The starting design was a 121-residue nanobody that sat with all three CDRs against a nucleotidyltransferase domain-containing protein from Bacteroides.

Target: MKYGLEEQTLQTIFLIFGKYPEVEEVILYGSRAKGNFKPFSDIDITLKGKISPETLLSINCAFSESSLPYLFDISIFNDLNNQNLIDHINRWGKVIYTAASTDISANQP

Starting nanobody: QVQLVETGGGLVQPGGSLRLSCTASGFLFVFANMHWVRQAPGKGLEWLSSIRGRRGYISYADSVKGRFTISRDNAKNTLYLQMNSLQPDDTAVYFCARLFSWDIDYPYAYWGQGTQVTVSS

Computed backbone of the complex, before any changes:
């Protein structure tokens, strides 16, 4: 269990993002990244990549239609303009998925 | 550009009703976690209500439960707060907010300018 999430929950998240090659990195932030989450804390995620509004909508729909018992707050990192939020993400954010490294290893091309 | 614009404030007698609106632009509204917050004169911010996710998972502070109703119209990118049975201590500036990481000590937000609600005879 990482970030208060079961391994199967993380694998489902990775499978969903794997359908969207425009997503280069998935960054977890907020209470789950800081470690001060509650059991029902939202999953706060920001995405790096060239992600269109249509792709962002599709990603949100995929999570909304999943069986995951969590609320996801999904944003695009480069669209954020609150500097305190950007600083929080840079300081506490955890890269949980990388498009080039969806496997067991961190030694990717 | 993110914009949140609150309307619908005004002067109302005790026991009266008002409906606040907040028009949003510059972000994906239908999936955003949206909140109402107020600030009474000389007081800090008080969280009132949230509507979270596409399905509209709703929560209220105890101080307003049963009297206030949050809703949204995703086709109009508009958040609502229906306020009934207003009392003088509901007098405050009311803010619409898009909060990020709202369950940490210092949530990050996009805020509207606020709308004044005054409950007085």

Numbering is sequential along each chain, and residues are the nanobody's unless labelled as the target's. In CDR1, L28 and F31 lay on a target helix around L57. In CDR2, R52 formed a salt bridge with target D42. CDR3 paired R98 with target D73 and set F100 and Y108 against target L85. All structures, gains, losses and ties described here were computed rather than measured.

## Step 1: F31A+N33I+Y110T

Predicted binding under F31A+N33I+Y110T was severely impaired. F31 had covered target L57, N60 and C61, while N33 and Y110 had hydrogen-bonded to target D42 and N81, respectively. Alanine offers little packing surface and isoleucine's side chain cannot hydrogen-bond, but the variant had no reliable placement to show which loss mattered.

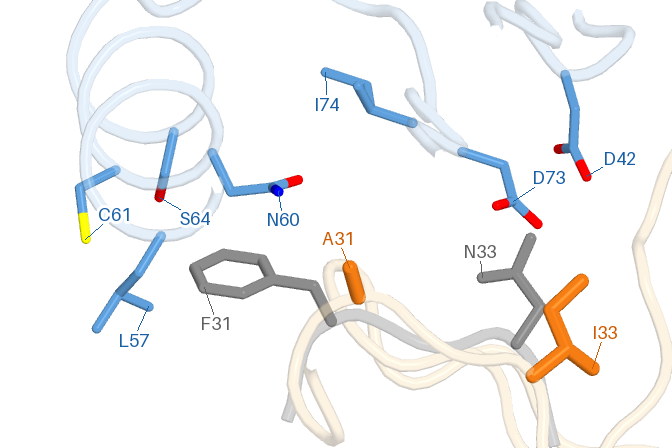
F31A and N33I near target D42, L57 and N60, with old side chains gray, new ones orange and target residues blue. Each close-up shows one of several predicted models, with close polar atoms joined by dashes; only those that persist from model to model count as bonds in the text.

## Step 2: Y108L+A109L+Y110Q

The Y108L+A109L+Y110Q variant lost much of its predicted affinity, and its position became uncertain. This CDR3 stretch had held target N81, N82, N84, L85 and H88. Removing two rings while enlarging the alanine between them may have spoiled that fit.

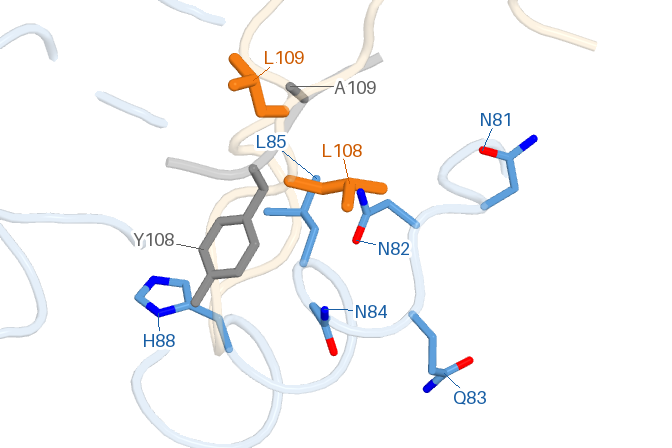
Y108L and A109L, laid onto the earlier design's pose, near target N82, L85 and H88.

## Step 3: Y108H

Relative to the starting design, Y108H made the modelled interaction far weaker. Tyrosine had rested on target N84, L85 and H88. With the smaller, more polar histidine, no dependable binding geometry emerged in this background, leaving the cause unclear.

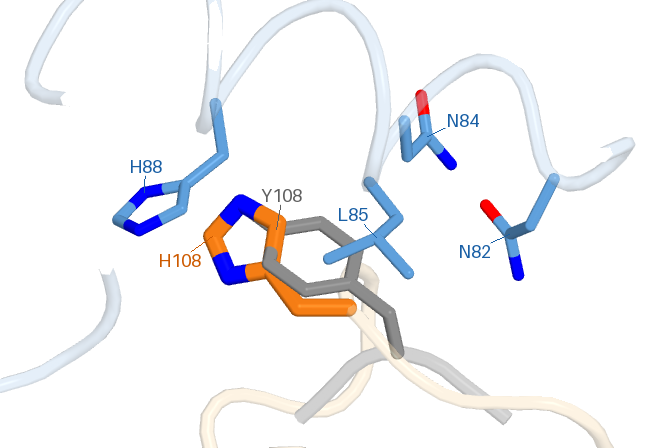
Y108H beside target N84, L85 and H88.

## Step 4: F31L+Y57F+F100L

F31L+Y57F+F100L was predicted to be strongly affinity-reducing. F31 had lain on the target's L57 helix, Y57 on target L71, and F100 on target L80 and L85. All the replacements were hydrophobic, yet the complex could not be modelled with confidence, suggesting that hydrophobicity alone was not enough.

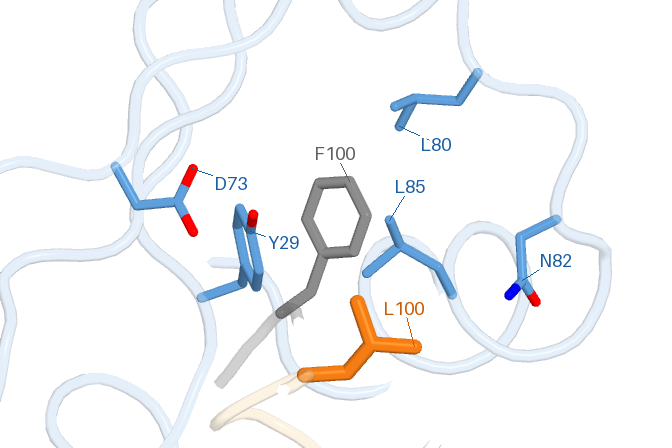
F100L near target Y29, L80 and L85.

## Step 5: S101G+W102S+P107S

S101G+W102S+P107S was a predicted improvement. G101 gave up serine's hydrogen bond to target D44. However, where the bulky W102 had only grazed target D42, S102 hydrogen-bonded to target S31 and D44, reaching the latter through its backbone too. S107 added a backbone hydrogen bond to target N82, where proline had made no lasting contact.

Small residues probably let CDR3 settle onto this polar surface, although their contributions were not separated. All three were carried forward.

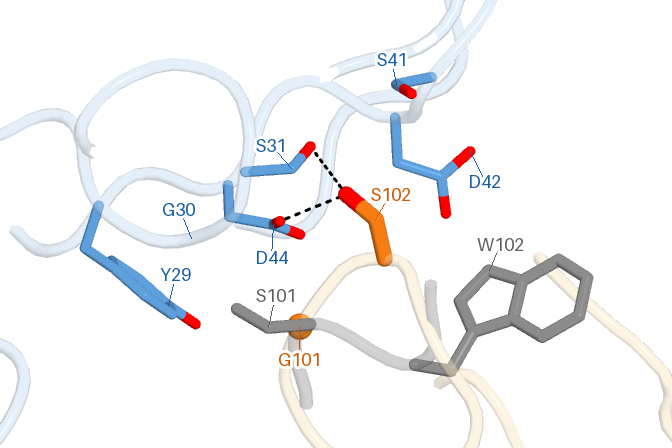
W102S and S101G near target S31, D42 and D44.

## Step 6: L28Q+G101K+S102H

Modelled binding under L28Q+G101K+S102H fell far below that of the best design so far. Polar glutamine replaced a leucine that had nestled against target L56 and L57, and larger side chains replaced the small pair near target D44. Either change could have hurt, but the new contacts were too uncertain to read.

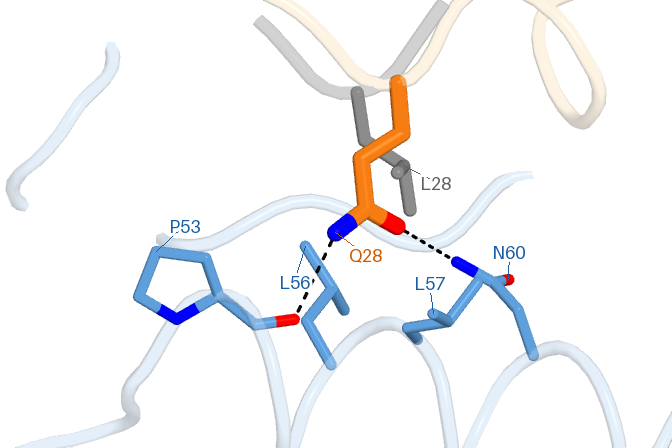
L28Q beside target L56 and L57.

## Step 7: F31L+L99R+A109L

The F31L+L99R+A109L variant suffered a large loss of predicted affinity. It removed the ring on the target's L57 helix, put a charge where L99 had brushed target D73, and enlarged the residue whose backbone bonded to target N82. No trustworthy structure showed whether arginine could reach the aspartate.

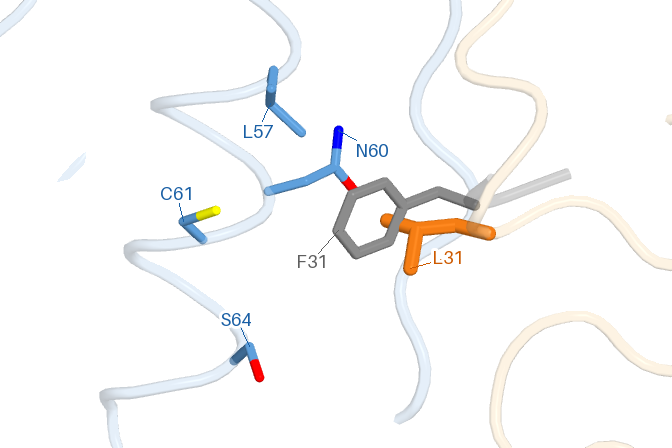
F31L near target L57, N60 and C61.

## Step 8: S102R

Relative to the best design so far, S102R made the computed interaction weaker. Serine's hydrogen bonds to target S31 and D44 gave way to one with target S41, and arginine lay against target K38. Repulsion between those positive charges plausibly contributed, and a new bond from N33 to target D73 did not compensate.

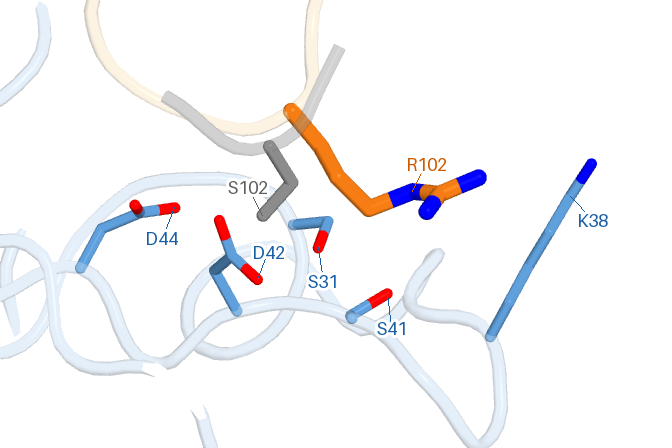
S102R among target S31, K38, S41 and D44.

## Step 9: F31T+Y57M+G101K

F31T+Y57M+G101K was computed to be sharply affinity-reducing. T31 kept target L57 and N60 but lost target C61, while M57 still leaned on target L71. K101 reached target G30, close to the like-charged target K34, and S102 lost a hydrogen bond to target D44. Thinner helix coverage and charge repulsion were both plausible causes.

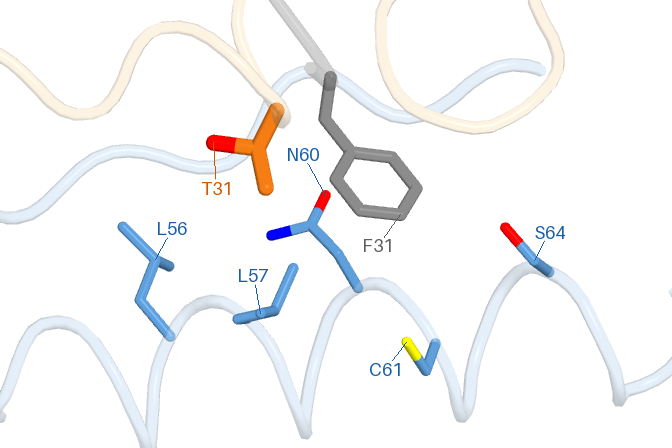
F31T near target L57, N60 and C61.

## Step 10: F31L+R52F+G53Y

F31L+R52F+G53Y was a major predicted setback. L31 remained on the target helix, and Y53 gained a hydrogen bond to target N60. F52 still met target L71 but could not replace arginine's salt bridge to target D42, and S102 lost a bond to target D44. Weaker pairing with this acidic patch may have been part of the cost.

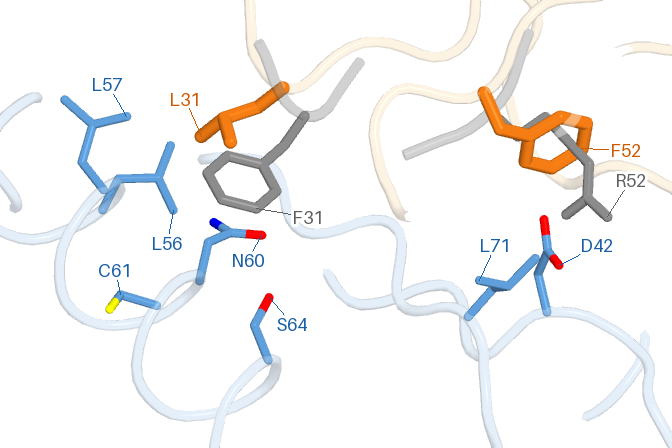
F31L and R52F with target D42, L57, N60 and L71.

## Step 11: Y108H

Predicted binding under Y108H, now made on the step 5 design, was improved. Histidine stayed against target N84, L85 and H88, although tyrosine's hydrogen bond to target H88 disappeared, as did one from S102 to target D44. These contacts did not explain the gain.

The same substitution had been very damaging in step 3, so its effect depended on the CDR3 changes made since. H108 was carried forward.

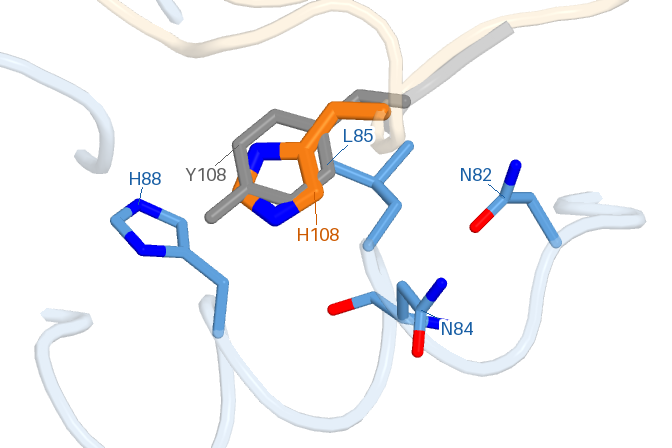
Y108H beside target N84, L85 and H88.

## Step 12: R54P+L99M+Y106F

The R54P+L99M+Y106F variant roughly kept its predicted affinity. Position 54 traded a glancing contact with target C61 for one with target S64, position 99 still skimmed target D73, and position 106 made no steady contact. These sites seemed peripheral, and the variant was not adopted.

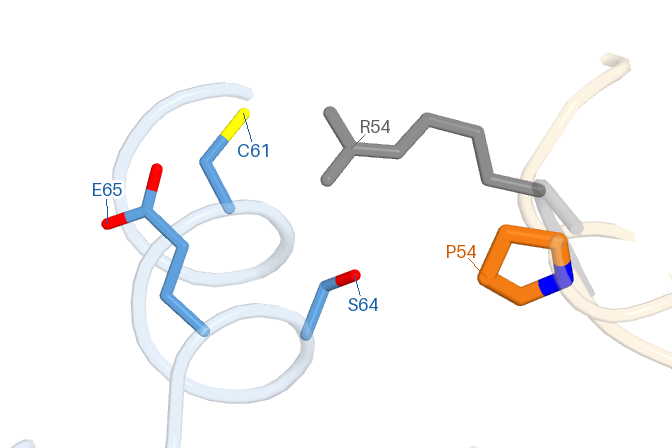
R54P near target C61, S64 and E65.

## Step 13: R54P+Y57I+S107A

Relative to the best design so far, R54P+Y57I+S107A left the modelled interaction about as strong. P54 settled on target S64, and I57 took over tyrosine's contact with target L71. A107 kept the bond to target N82, which ran through the backbone and needed no hydroxyl. The step 11 design stayed in place.

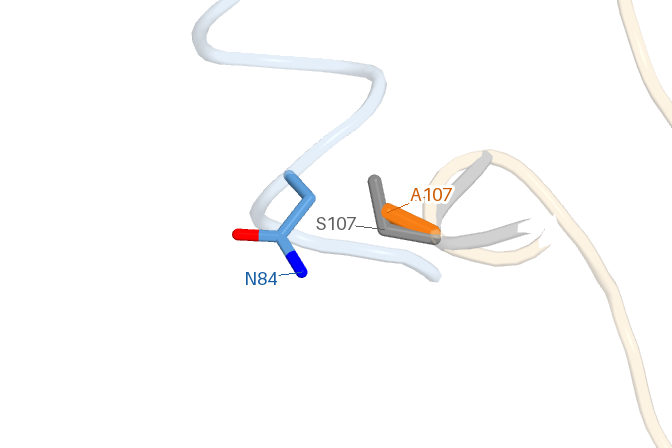
S107A beside target N84.

## Step 14: R54P+Y57I+L99M

R54P+Y57I+L99M was predicted to be affinity-enhancing. P54, I57 and M99 made only light contact with target S64, L71 and D73, respectively, and I57 engaged less than tyrosine had. New hydrogen bonds appeared elsewhere, from S102 to the backbone of target D42 and from Y110 to target N81.

Each substitution had already appeared in a neutral variant, so the benefit may have come indirectly from the combination. All three were kept.

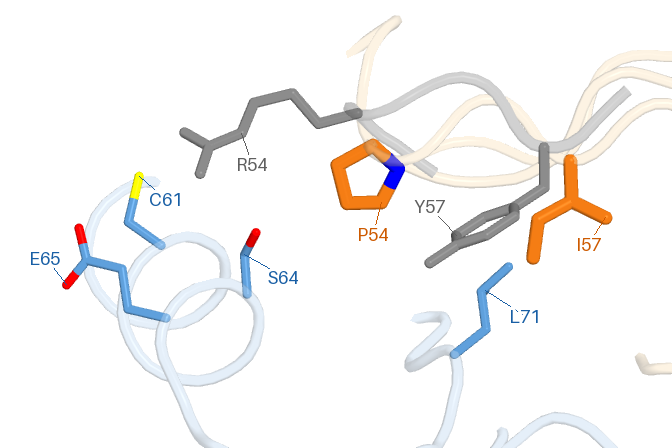
R54P and Y57I near target S64 and L71.

## Step 15: G53I+R98N+Y110T

Computed binding under G53I+R98N+Y110T was greatly impaired. Neutral N98 lost the salt bridge to target D73. T110 still hydrogen-bonded to target N81 but lacked tyrosine's packing and its bond to that residue's backbone, and I53 lost glycine's faint contact with target L71. The nanobody also shifted, taking L28 off target L56 and L57, perhaps because CDR3 was less firmly anchored.

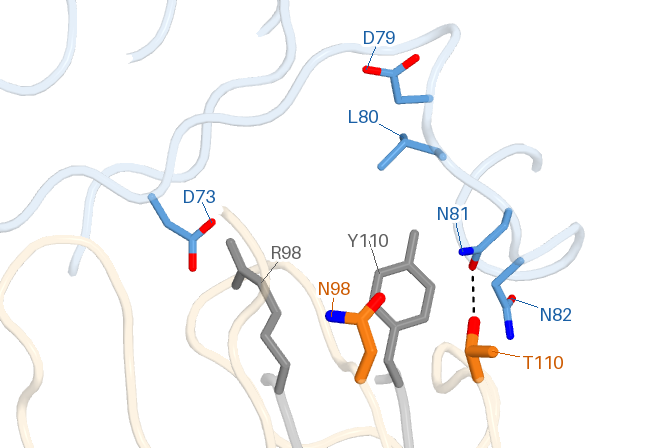
Y110T and R98N near target D73 and N81.

## Step 16: A109N

The A109N variant lost a great deal of predicted affinity. Its backbone bond to target N82 survived and S102 gained one to target S31, but L28 lost contact with target L57. The larger polar side chain may have altered how the nanobody sat, though the contacts hardly accounted for so large a drop.

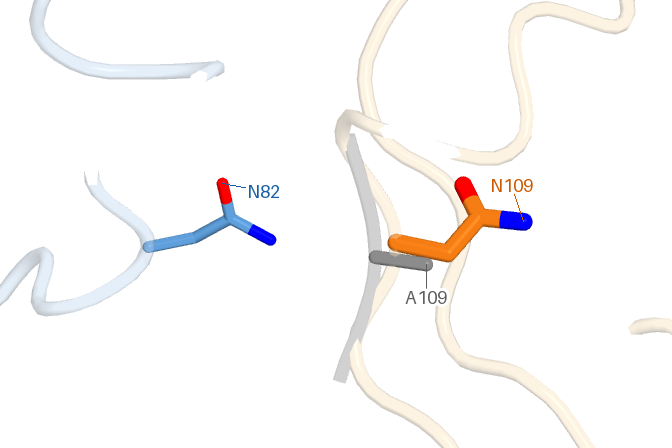
A109N beside target N82.

## The best design and the target's preferences

The overall best was the step 14 design, R54P+Y57I+L99M+S101G+W102S+P107S+Y108H. It was predicted to bind far better than the start, with a confidently modelled interface.

Final nanobody: QVQLVETGGGLVQPGGSLRLSCTASGFLFVFANMHWVRQAPGKGLEWLSSIRGPRGIISYADSVKGRFTISRDNAKNTLYLQMNSLQPDDTAVYFCARMFGSDIDYSHAYWGQGTQVTVSS

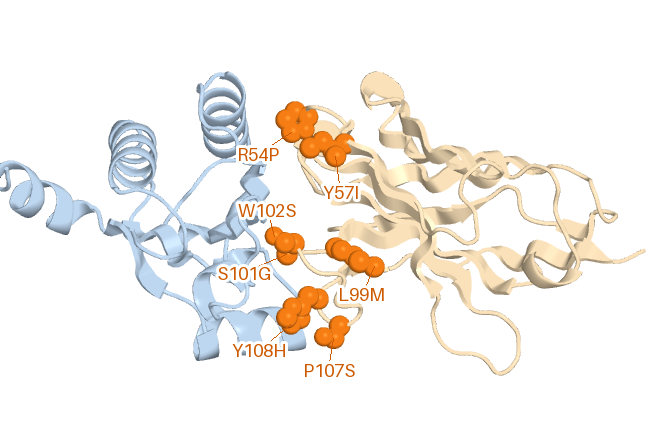
The final complex, with the target pale blue, the nanobody pale orange and side chains that differ from the start as orange spheres.

The predictions favored hydrophobic L28 and aromatic F31 on the target's L57 helix, F100 on target L80 and L85, and Y110 on target N81. On the acidic strands, they favored R52 and polar N33 at target D42, with R98 at target D73. These positions were changed only in groups, so their individual importance was inferred.

Within CDR3, the predictions favored small residues at 101, 102, 107 and 109, and histidine at 108 only once the first three were in place. They argued against positive charges at 101 or 102 near the target's lysines, enlarging A109, or giving up the F31 ring or either salt bridge.